User: The target is a bacterial heavy-metal resistance protein: MRLVLLIGALALSATTTLAAQPTAGPPGRPQPPDPLGESFFPPELIMSHQAELALQETQRATIMTELQQAQAKFVELQWRMSAEAERLAKLLQPTTVNEAQALEQIDRTLAVEREIKRAQVALLIRIKNVLTTQQQAKLAALRRGG

The starting antibody Fv is: VH: EVQLVESGGGLVKPGGSLKLSCTASGFTVSDYSMSWVRQTPEKRLEWVAFILKEEDYTYYPDTVKGRFTISRDNAENTLYLQMSSLKSEDTAIYYCARDDKGVMAYWGLGTTLTVSS VL: DIQMTQSPSSLSASLGGRVTITCKASQDIRYLLAWYQHKPGKGPRLLIHYTELLQPGIPSRFSGSGSGRDYSFSISNLEPEDVATYYCLQNKNGFSFGAGTKLELK

The two are predicted to dock like this:
Amino acid sequence: MRLVLLIGALALSATTTLAAQPTAGPPGRPQPPDPLGESFFPPELIMSHQAELALQETQRATIMTELQQAQAKFVELQWRMSAEAERLAKLLQPTTVNEAQALEQIDRTLAVEREIKRAQVALLIRIKNVLTTQQQAKLAALRRGG
Amino acid sequence: EVQLVESGGGLVKPGGSLKLSCTASGFTVSDYSMSWVRQTPEKRLEWVAFILKEEDYTYYPDTVKGRFTISRDNAENTLYLQMSSLKSEDTAIYYCARDDKGVMAYWGLGTTLTVSS
Amino acid sequence: DIQMTQSPSSLSASLGGRVTITCKASQDIRYLLAWYQHKPGKGPRLLIHYTELLQPGIPSRFSGSGSGRDYSFSISNLEPEDVATYYCLQNKNGFSFGAGTKLELK
Repeated sequence: MRLVLLIGALALSATTTLAAQPTAGPPGRPQPPDPLGESFFPPELIMSHQAELALQETQRATIMTELQQAQAKFVELQWRMSAEAERLAKLLQPTTVNEAQALEQIDRTLAVEREIKRAQVALLIRIKNVLTTQQQAKLAALRRGG
Repeated sequence: EVQLVESGGGLVKPGGSLKLSCTASGFTVSDYSMSWVRQTPEKRLEWVAFILKEEDYTYYPDTVKGRFTISRDNAENTLYLQMSSLKSEDTAIYYCARDDKGVMAYWGLGTTLTVSS
Repeated sequence: DIQMTQSPSSLSASLGGRVTITCKASQDIRYLLAWYQHKPGKGPRLLIHYTELLQPGIPSRFSGSGSGRDYSFSISNLEPEDVATYYCLQNKNGFSFGAGTKLELK
């Protein structure tokens, strides 16, 4: 599942747009910059093209270690997000909702979402920094389809 | 040295209740996520309860939700599994396990629950 | 819900030999796959996590590999203490175990 379990305005307003990509905008206007998509390489792209990249065993081992550490953290954060979502649901269930308590709970949920985003970006940076200039150029070409 | 010792298993009739204990040593139970896992007579392993480190968030598979409750007592350094409305399908060896880096890395020896008439 | 299909259910091999056990997930589990050894009267023992990373103290004759939905576990140079039941576990979403593989020596 994507890390778009955000209880932000976009997630609420897009409750029925489950197939929509985050970068999709209205027709006829420029897409906002996507620094993650333009500057970073998904681990799946790297690992599925290891031979084409001439990925050395030391680079592969480093990437696998970074992936393991990041995935262990994401598993923990996913459990924490589930806890925050349950707390919010309980606060919103009554016919009269305490606004101050509900908004404090929203802040707790956003803090976990911030941790998830920071961990995702940190992983992408660490993986990019393992790759040579030539490997990154090859990955950019592969992302364009050739 | 990390050790986990389960106790409290026994023979219970269908519809009955039982509380299992897991006493920890070498670490503080609230510092780690913990789980209960059971091994059925058919030798299948089934996860049945999870409690998040440092929080009271718990999670259960549908097969036991509403019947089983995981909890911990930090003063006794002990994890619990309260089971109610027991069925013959709950007959198993029950293990407690401590999470390390997203996997259940340390396990006890287990305690046996038998649910039969 | 992620189902794990483990094969074979049992196998028999000679000392010094090599065996391979496989697990297939019902969906992509992104390397979040562990292997356990279980002997009667003991708790399960974690051998490998994140597809291929050996736990401290586990001999290098145990190995794991795989990606996506398809994962493999191998024991080379089989020893008498390897007689056990082996399980895979996915930890991508909750926890799901394979059905187990009972290893016996000829």

Where do they meet?

Advisor: On a helical surface of the target. VH Phe50, Leu52, Tyr57 and Tyr59 gather around target Trp79, while VL covers target Met64, Leu67, Gln68 and Gln71. Numbering is sequential along each chain, and residues without a VH or VL label are the target's. All structures and binding effects here are computed, not measured, and may be mistaken.

User: What does VH Lys101→Leu do?

Advisor: This CDR-H3 lysine grazes Gln68 and Ala72. The variant scores below the starting design, which remains the reference, meaning the best design so far. It has no reliable pose, but the position may prefer a polar, positive tip.

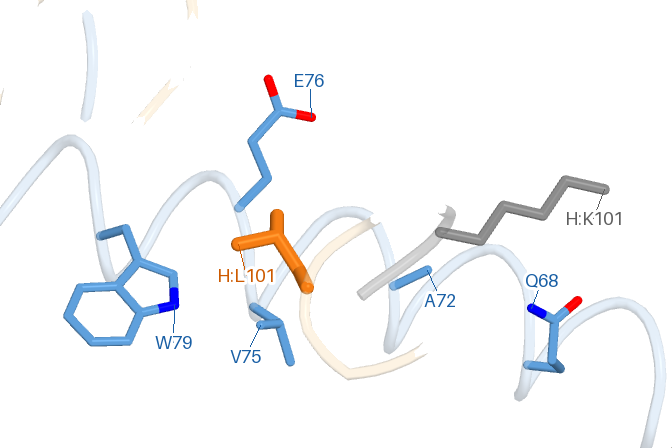
VH Lys101→Leu overlaid on the earlier pose near Gln68, Ala72 and Glu76, with the old side chain gray, the new one orange and target residues blue. In every panel, a dashed line is a polar contact in that particular model; the discussion ignores those that don't recur across predictions.

User: And VL Gly94→Ala?

Advisor: The glycine, in CDR-L3, lightly touches Trp79. The modelled interface improves, and this becomes the reference. Alanine still only brushes Trp79, but VL Leu32 gains packing on Val75. The methyl group may restrict the loop and help its neighbors settle.

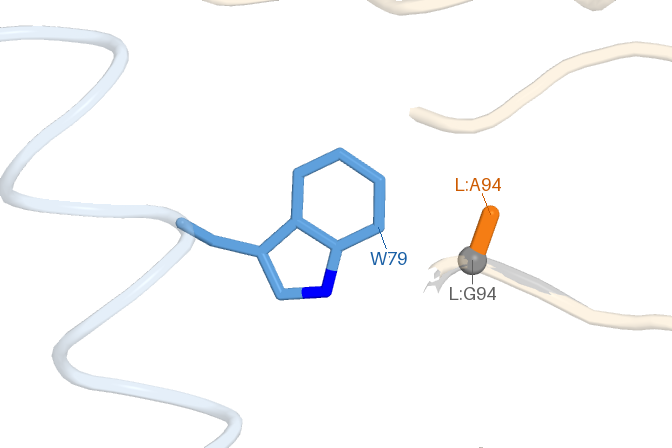
VL Gly94→Ala beside target Trp79.

User: What about VH Tyr57→His?

Advisor: This CDR-H2 tyrosine lies across Trp79, Ser82, Ala83 and Glu86. The variant is a far poorer predicted binder and is dropped. Its placement is uncertain; the smaller, more polar ring probably cannot cover the same stretch of helix.

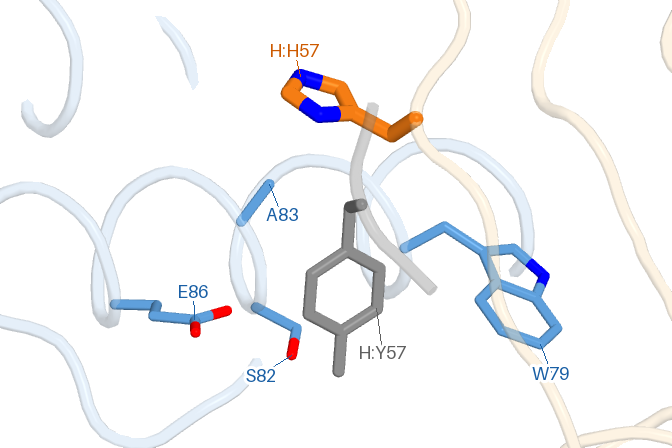
VH Tyr57→His with target Trp79, Ser82, Ala83 and Glu86.

User: How does VH Glu55→Arg fare?

Advisor: In the reference, this CDR-H2 glutamate sits near the like-charged Glu84. The calculation strongly disfavors the swap, so glutamate stays. No dependable pose emerges. Arginine may be repelled by Arg80 and Arg87, which form salt bridges with the glutamate in the starting model.

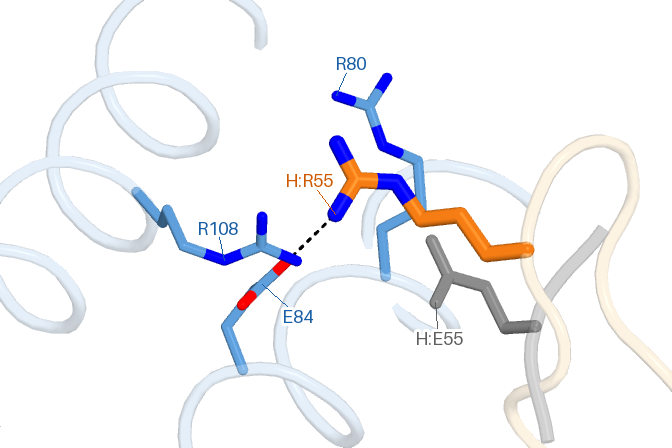
VH Glu55→Arg with target Arg80, Glu84 and Arg108.

User: What does VH Lys101→Leu do with VL Ala94 present?

Advisor: The lysine still skims Gln68 and Ala72. This variant scores far below the reference and is set aside, again without a trustworthy pose. Such light contacts do not explain so large a loss.

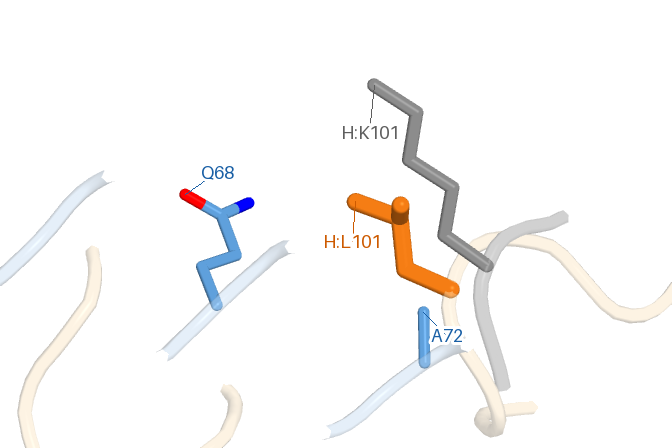
VH Lys101→Leu near target Gln68 and Ala72.

User: And VL Tyr50→Met?

Advisor: The tyrosine, in CDR-L2, rests against Leu67, Gln68 and Gln71. The variant is a better predicted binder and becomes the reference. Methionine meets the same residues, so the contacts leave the gain unexplained, though a flexible hydrophobic chain might fit them more easily in this background.

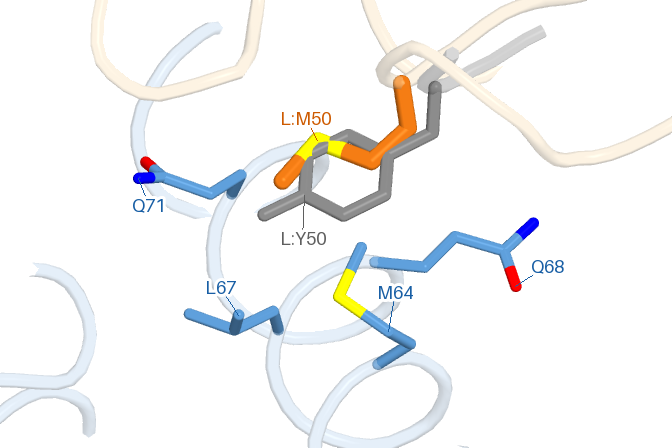
VL Tyr50→Met with target Met64, Leu67, Gln68 and Gln71.

User: What about VH Lys101→Asp together with VL Met50→Tyr?

Advisor: VH Lys101 now leans on Ala72, and VL Met50 on Leu67, Gln68 and Gln71. The modelled interface deteriorates sharply, and neither swap is kept. The complex cannot be placed with confidence, and this pair alone does not separate the two effects.

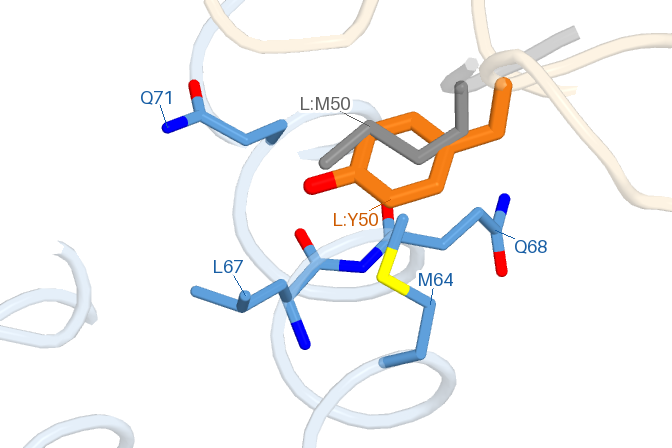
VL Met50→Tyr with target Met64, Leu67, Gln68 and Gln71.

User: What happens with VH Phe50→Leu?

Advisor: This CDR-H2 phenylalanine presses against Trp79. Leucine scores far below it, so the reference stands. There is no reliable pose to inspect, but a flat aromatic ring likely supports the broad indole of tryptophan better than a smaller, branched side chain.

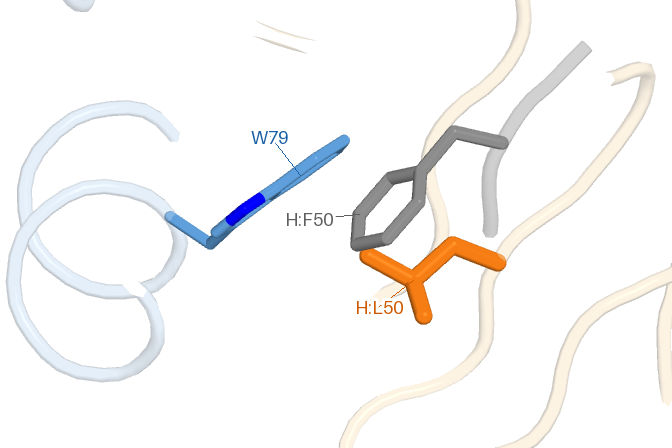
VH Phe50→Leu beside target Trp79.

User: And VL Arg30→Ser with VL Met50→Tyr?

Advisor: VL Arg30, in CDR-L1, makes a salt bridge with Glu44 and a backbone hydrogen bond with Gln71; VL Met50 covers Leu67, Gln68 and Gln71. The pair is disfavored by the calculation and discarded. Serine finds no lasting contact, and tyrosine lies against Leu3 and Gln71. Either the lost polar contacts or the altered packing could be responsible.

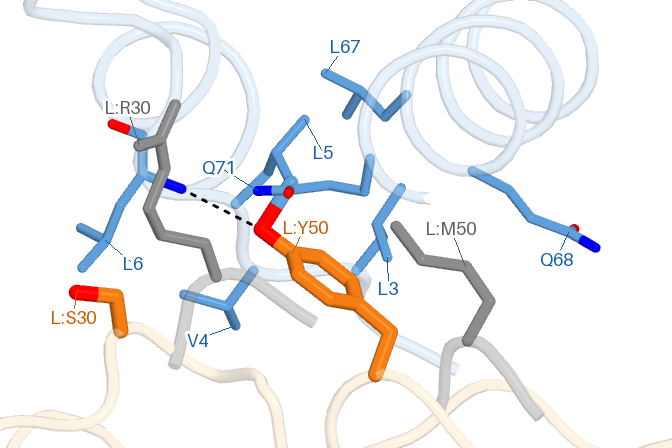
VL Met50→Tyr and VL Arg30→Ser with target Leu3, Leu67, Gln68 and Gln71.

User: What about VH Tyr57→Leu, VH Lys101→Asn and VL Tyr31→Phe together?

Advisor: VH Tyr57 spans Trp79, Ser82, Ala83 and Glu86, VH Lys101 meets Ala72, and VL Tyr31 in CDR-L1 grazes Glu44 and Met47. This is a much poorer predicted binder, and the reference holds. No clear pose results. Both VH positions are sensitive to single swaps, making them plausible causes, but no swap is isolated here.

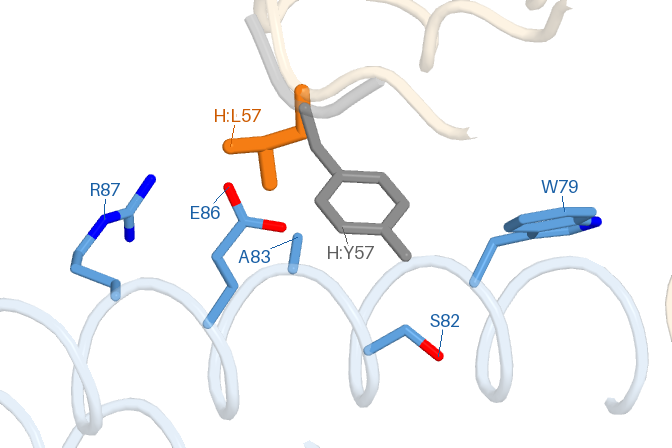
VH Tyr57→Leu overlaid on the earlier pose, with target Trp79, Ser82, Ala83 and Glu86.

User: And VH Lys101→Asp alone?

Advisor: The lysine's contact is Ala72. The variant falls far below the reference and is dropped, with no settled pose. This swap could therefore account for the loss when paired with VL Met50→Tyr. Aspartate lacks lysine's reach and might be repelled by nearby Glu76. Since leucine also scores poorly, length and positive charge may both matter.

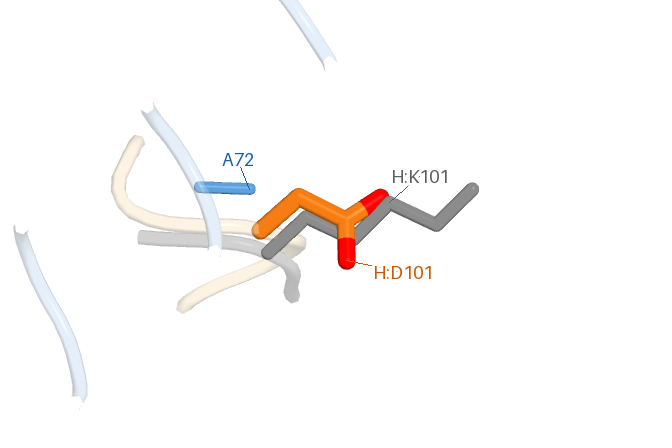
VH Lys101→Asp beside target Ala72.

User: How do VH Gly102→Phe and VL Leu53→Ser fare?

Advisor: The CDR-H3 glycine just reaches Val75, and the CDR-L2 leucine sits against Gln68. The calculation heavily disfavors the pair, so both are left behind. Without a dependable pose the cause is open: phenylalanine may crowd the helix, serine may give up useful packing, or both.

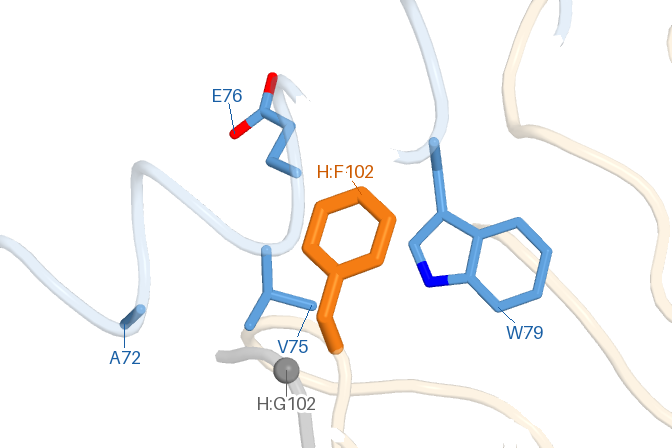
VH Gly102→Phe with target Ala72, Val75, Glu76 and Trp79.

User: What does VL Met50→Ser do?

Advisor: The methionine lies along Leu67, Gln68 and Gln71. The modelled interface deteriorates greatly, and methionine stays. The pose is uncertain, but serine is probably too short and polar for a patch that both methionine and tyrosine can cover.

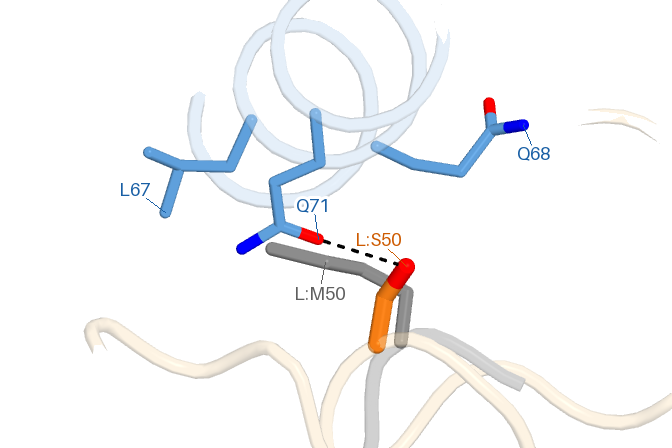
VL Met50→Ser with target Leu67, Gln68 and Gln71.

User: What about VH Glu55→Asp, VH Gly102→Ala and VL Arg30→Asn?

Advisor: VH Glu55 pairs with Arg87, VH Gly102 brushes Val75, and VL Arg30 holds Glu44 and Gln71. The variant scores above the reference and replaces it.

VH Asp55 forms salt bridges with Arg80 and Arg87 and packs against Arg80, though Glu84 is close. VH Ala102 nestles against Ala72 and Val75, while VL Asn30 loses the salt bridge and only grazes Gln71. Elsewhere, VH Lys53 gains a backbone hydrogen bond with Arg80, and VL Ala94 closes onto Trp79. The shorter acid and added methyl may allow a snugger fit, but the credit belongs to the set.

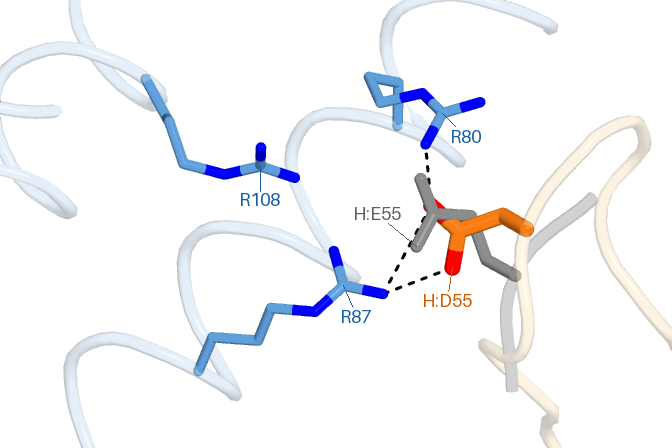
VH Glu55→Asp with target Arg80, Arg87 and Arg108.

User: And VL Met50→Tyr in this background?

Advisor: Methionine now contacts Gln68 and Gln71. The variant scores about level with the reference, which is retained. Tyrosine additionally reaches Met64 and Leu67, while VH Asp55 loses its packing on Arg80. These changes may cancel, and methionine's earlier advantage seems to depend on context.

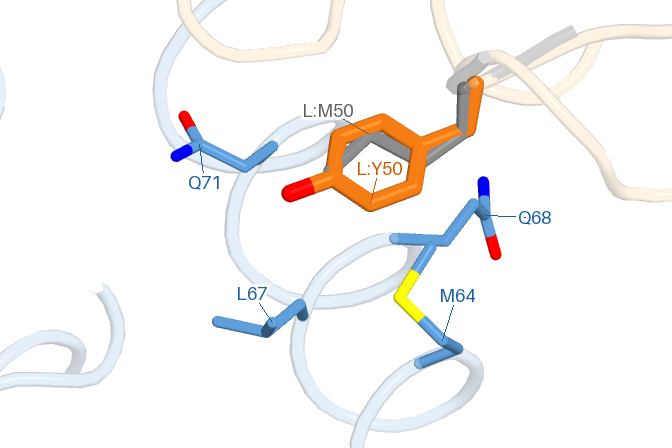
VL Met50→Tyr with target Met64, Leu67, Gln68 and Gln71.

User: What happens with VL Tyr31→Leu?

Advisor: This tyrosine has no consistent target contact in the reference. Predicted binding is essentially unchanged, and tyrosine stays. Leucine finds no partner either, which probably explains the indifference.

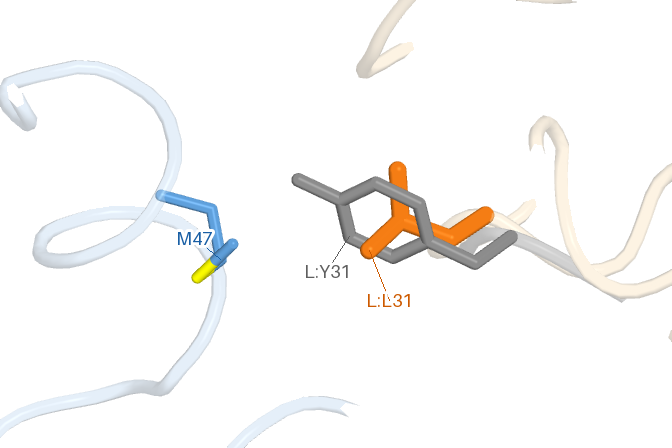
VL Tyr31→Leu with target Met47.

User: And VH Glu54→Gln with VL Asn91→Tyr?

Advisor: The CDR-H2 glutamate skims Arg80, and the CDR-L3 asparagine skims Val75. The pair is favored by the calculation and becomes the reference. Glutamine has no stable contact, and tyrosine only brushes Val75, but the pose shifts. VL Tyr31 gains packing on Leu67, while VH Lys53 and VH Asp55 lose their contacts with Arg80. The benefit may come from this repositioning; the local contacts do not explain it, and neither swap is tested alone.

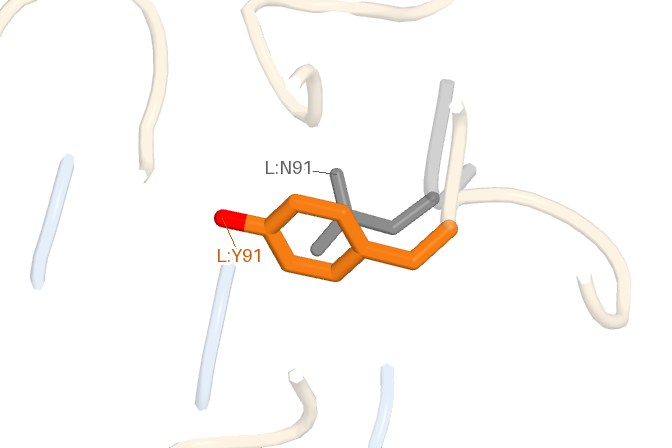
VL Asn91→Tyr, with no target residue near enough to be drawn.

User: Which design comes out best overall?

Advisor: That variant, a far better predicted binder than the start, with a confidently modelled interface. It carries VH Glu54→Gln, Glu55→Asp and Gly102→Ala, plus VL Arg30→Asn, Tyr50→Met, Asn91→Tyr and Gly94→Ala.

Its sequence is: VH: EVQLVESGGGLVKPGGSLKLSCTASGFTVSDYSMSWVRQTPEKRLEWVAFILKQDDYTYYPDTVKGRFTISRDNAENTLYLQMSSLKSEDTAIYYCARDDKAVMAYWGLGTTLTVSS VL: DIQMTQSPSSLSASLGGRVTITCKASQDINYLLAWYQHKPGKGPRLLIHMTELLQPGIPSRFSGSGSGRDYSFSISNLEPEDVATYYCLQYKNAFSFGAGTKLELK

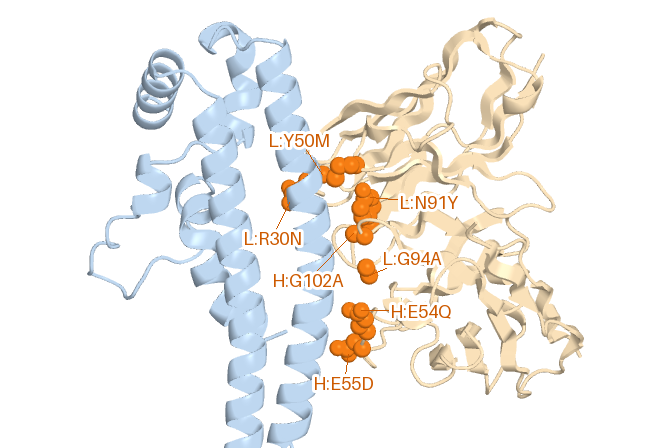
The final complex, with the target pale blue, the binder pale orange and side chains that differ from the start as orange spheres.

User: What does this target want from a binder?

Advisor: The predictions favor a largely aromatic cradle for Trp79, built from VH Phe50, Leu52, Tyr57 and Tyr59. Alanine suits VL 94 beside Trp79 and, as part of a combined change, VH 102 against Val75. They also favor an acid at VH 55 facing Arg87 and lysine at VH 101, while VH Lys53, never varied, pairs with Glu76. Over Gln68 and Gln71, VL 50 does best with a sizable side chain, methionine or tyrosine, flanked by VL Leu32 and Leu53.

The predictions argue against shrinking the rings at VH 50 and 57, reversing the charge at VH 55, replacing VH Lys101, or putting serine at VL 50. A bulky VH 102 together with serine at VL 53 is also disfavored.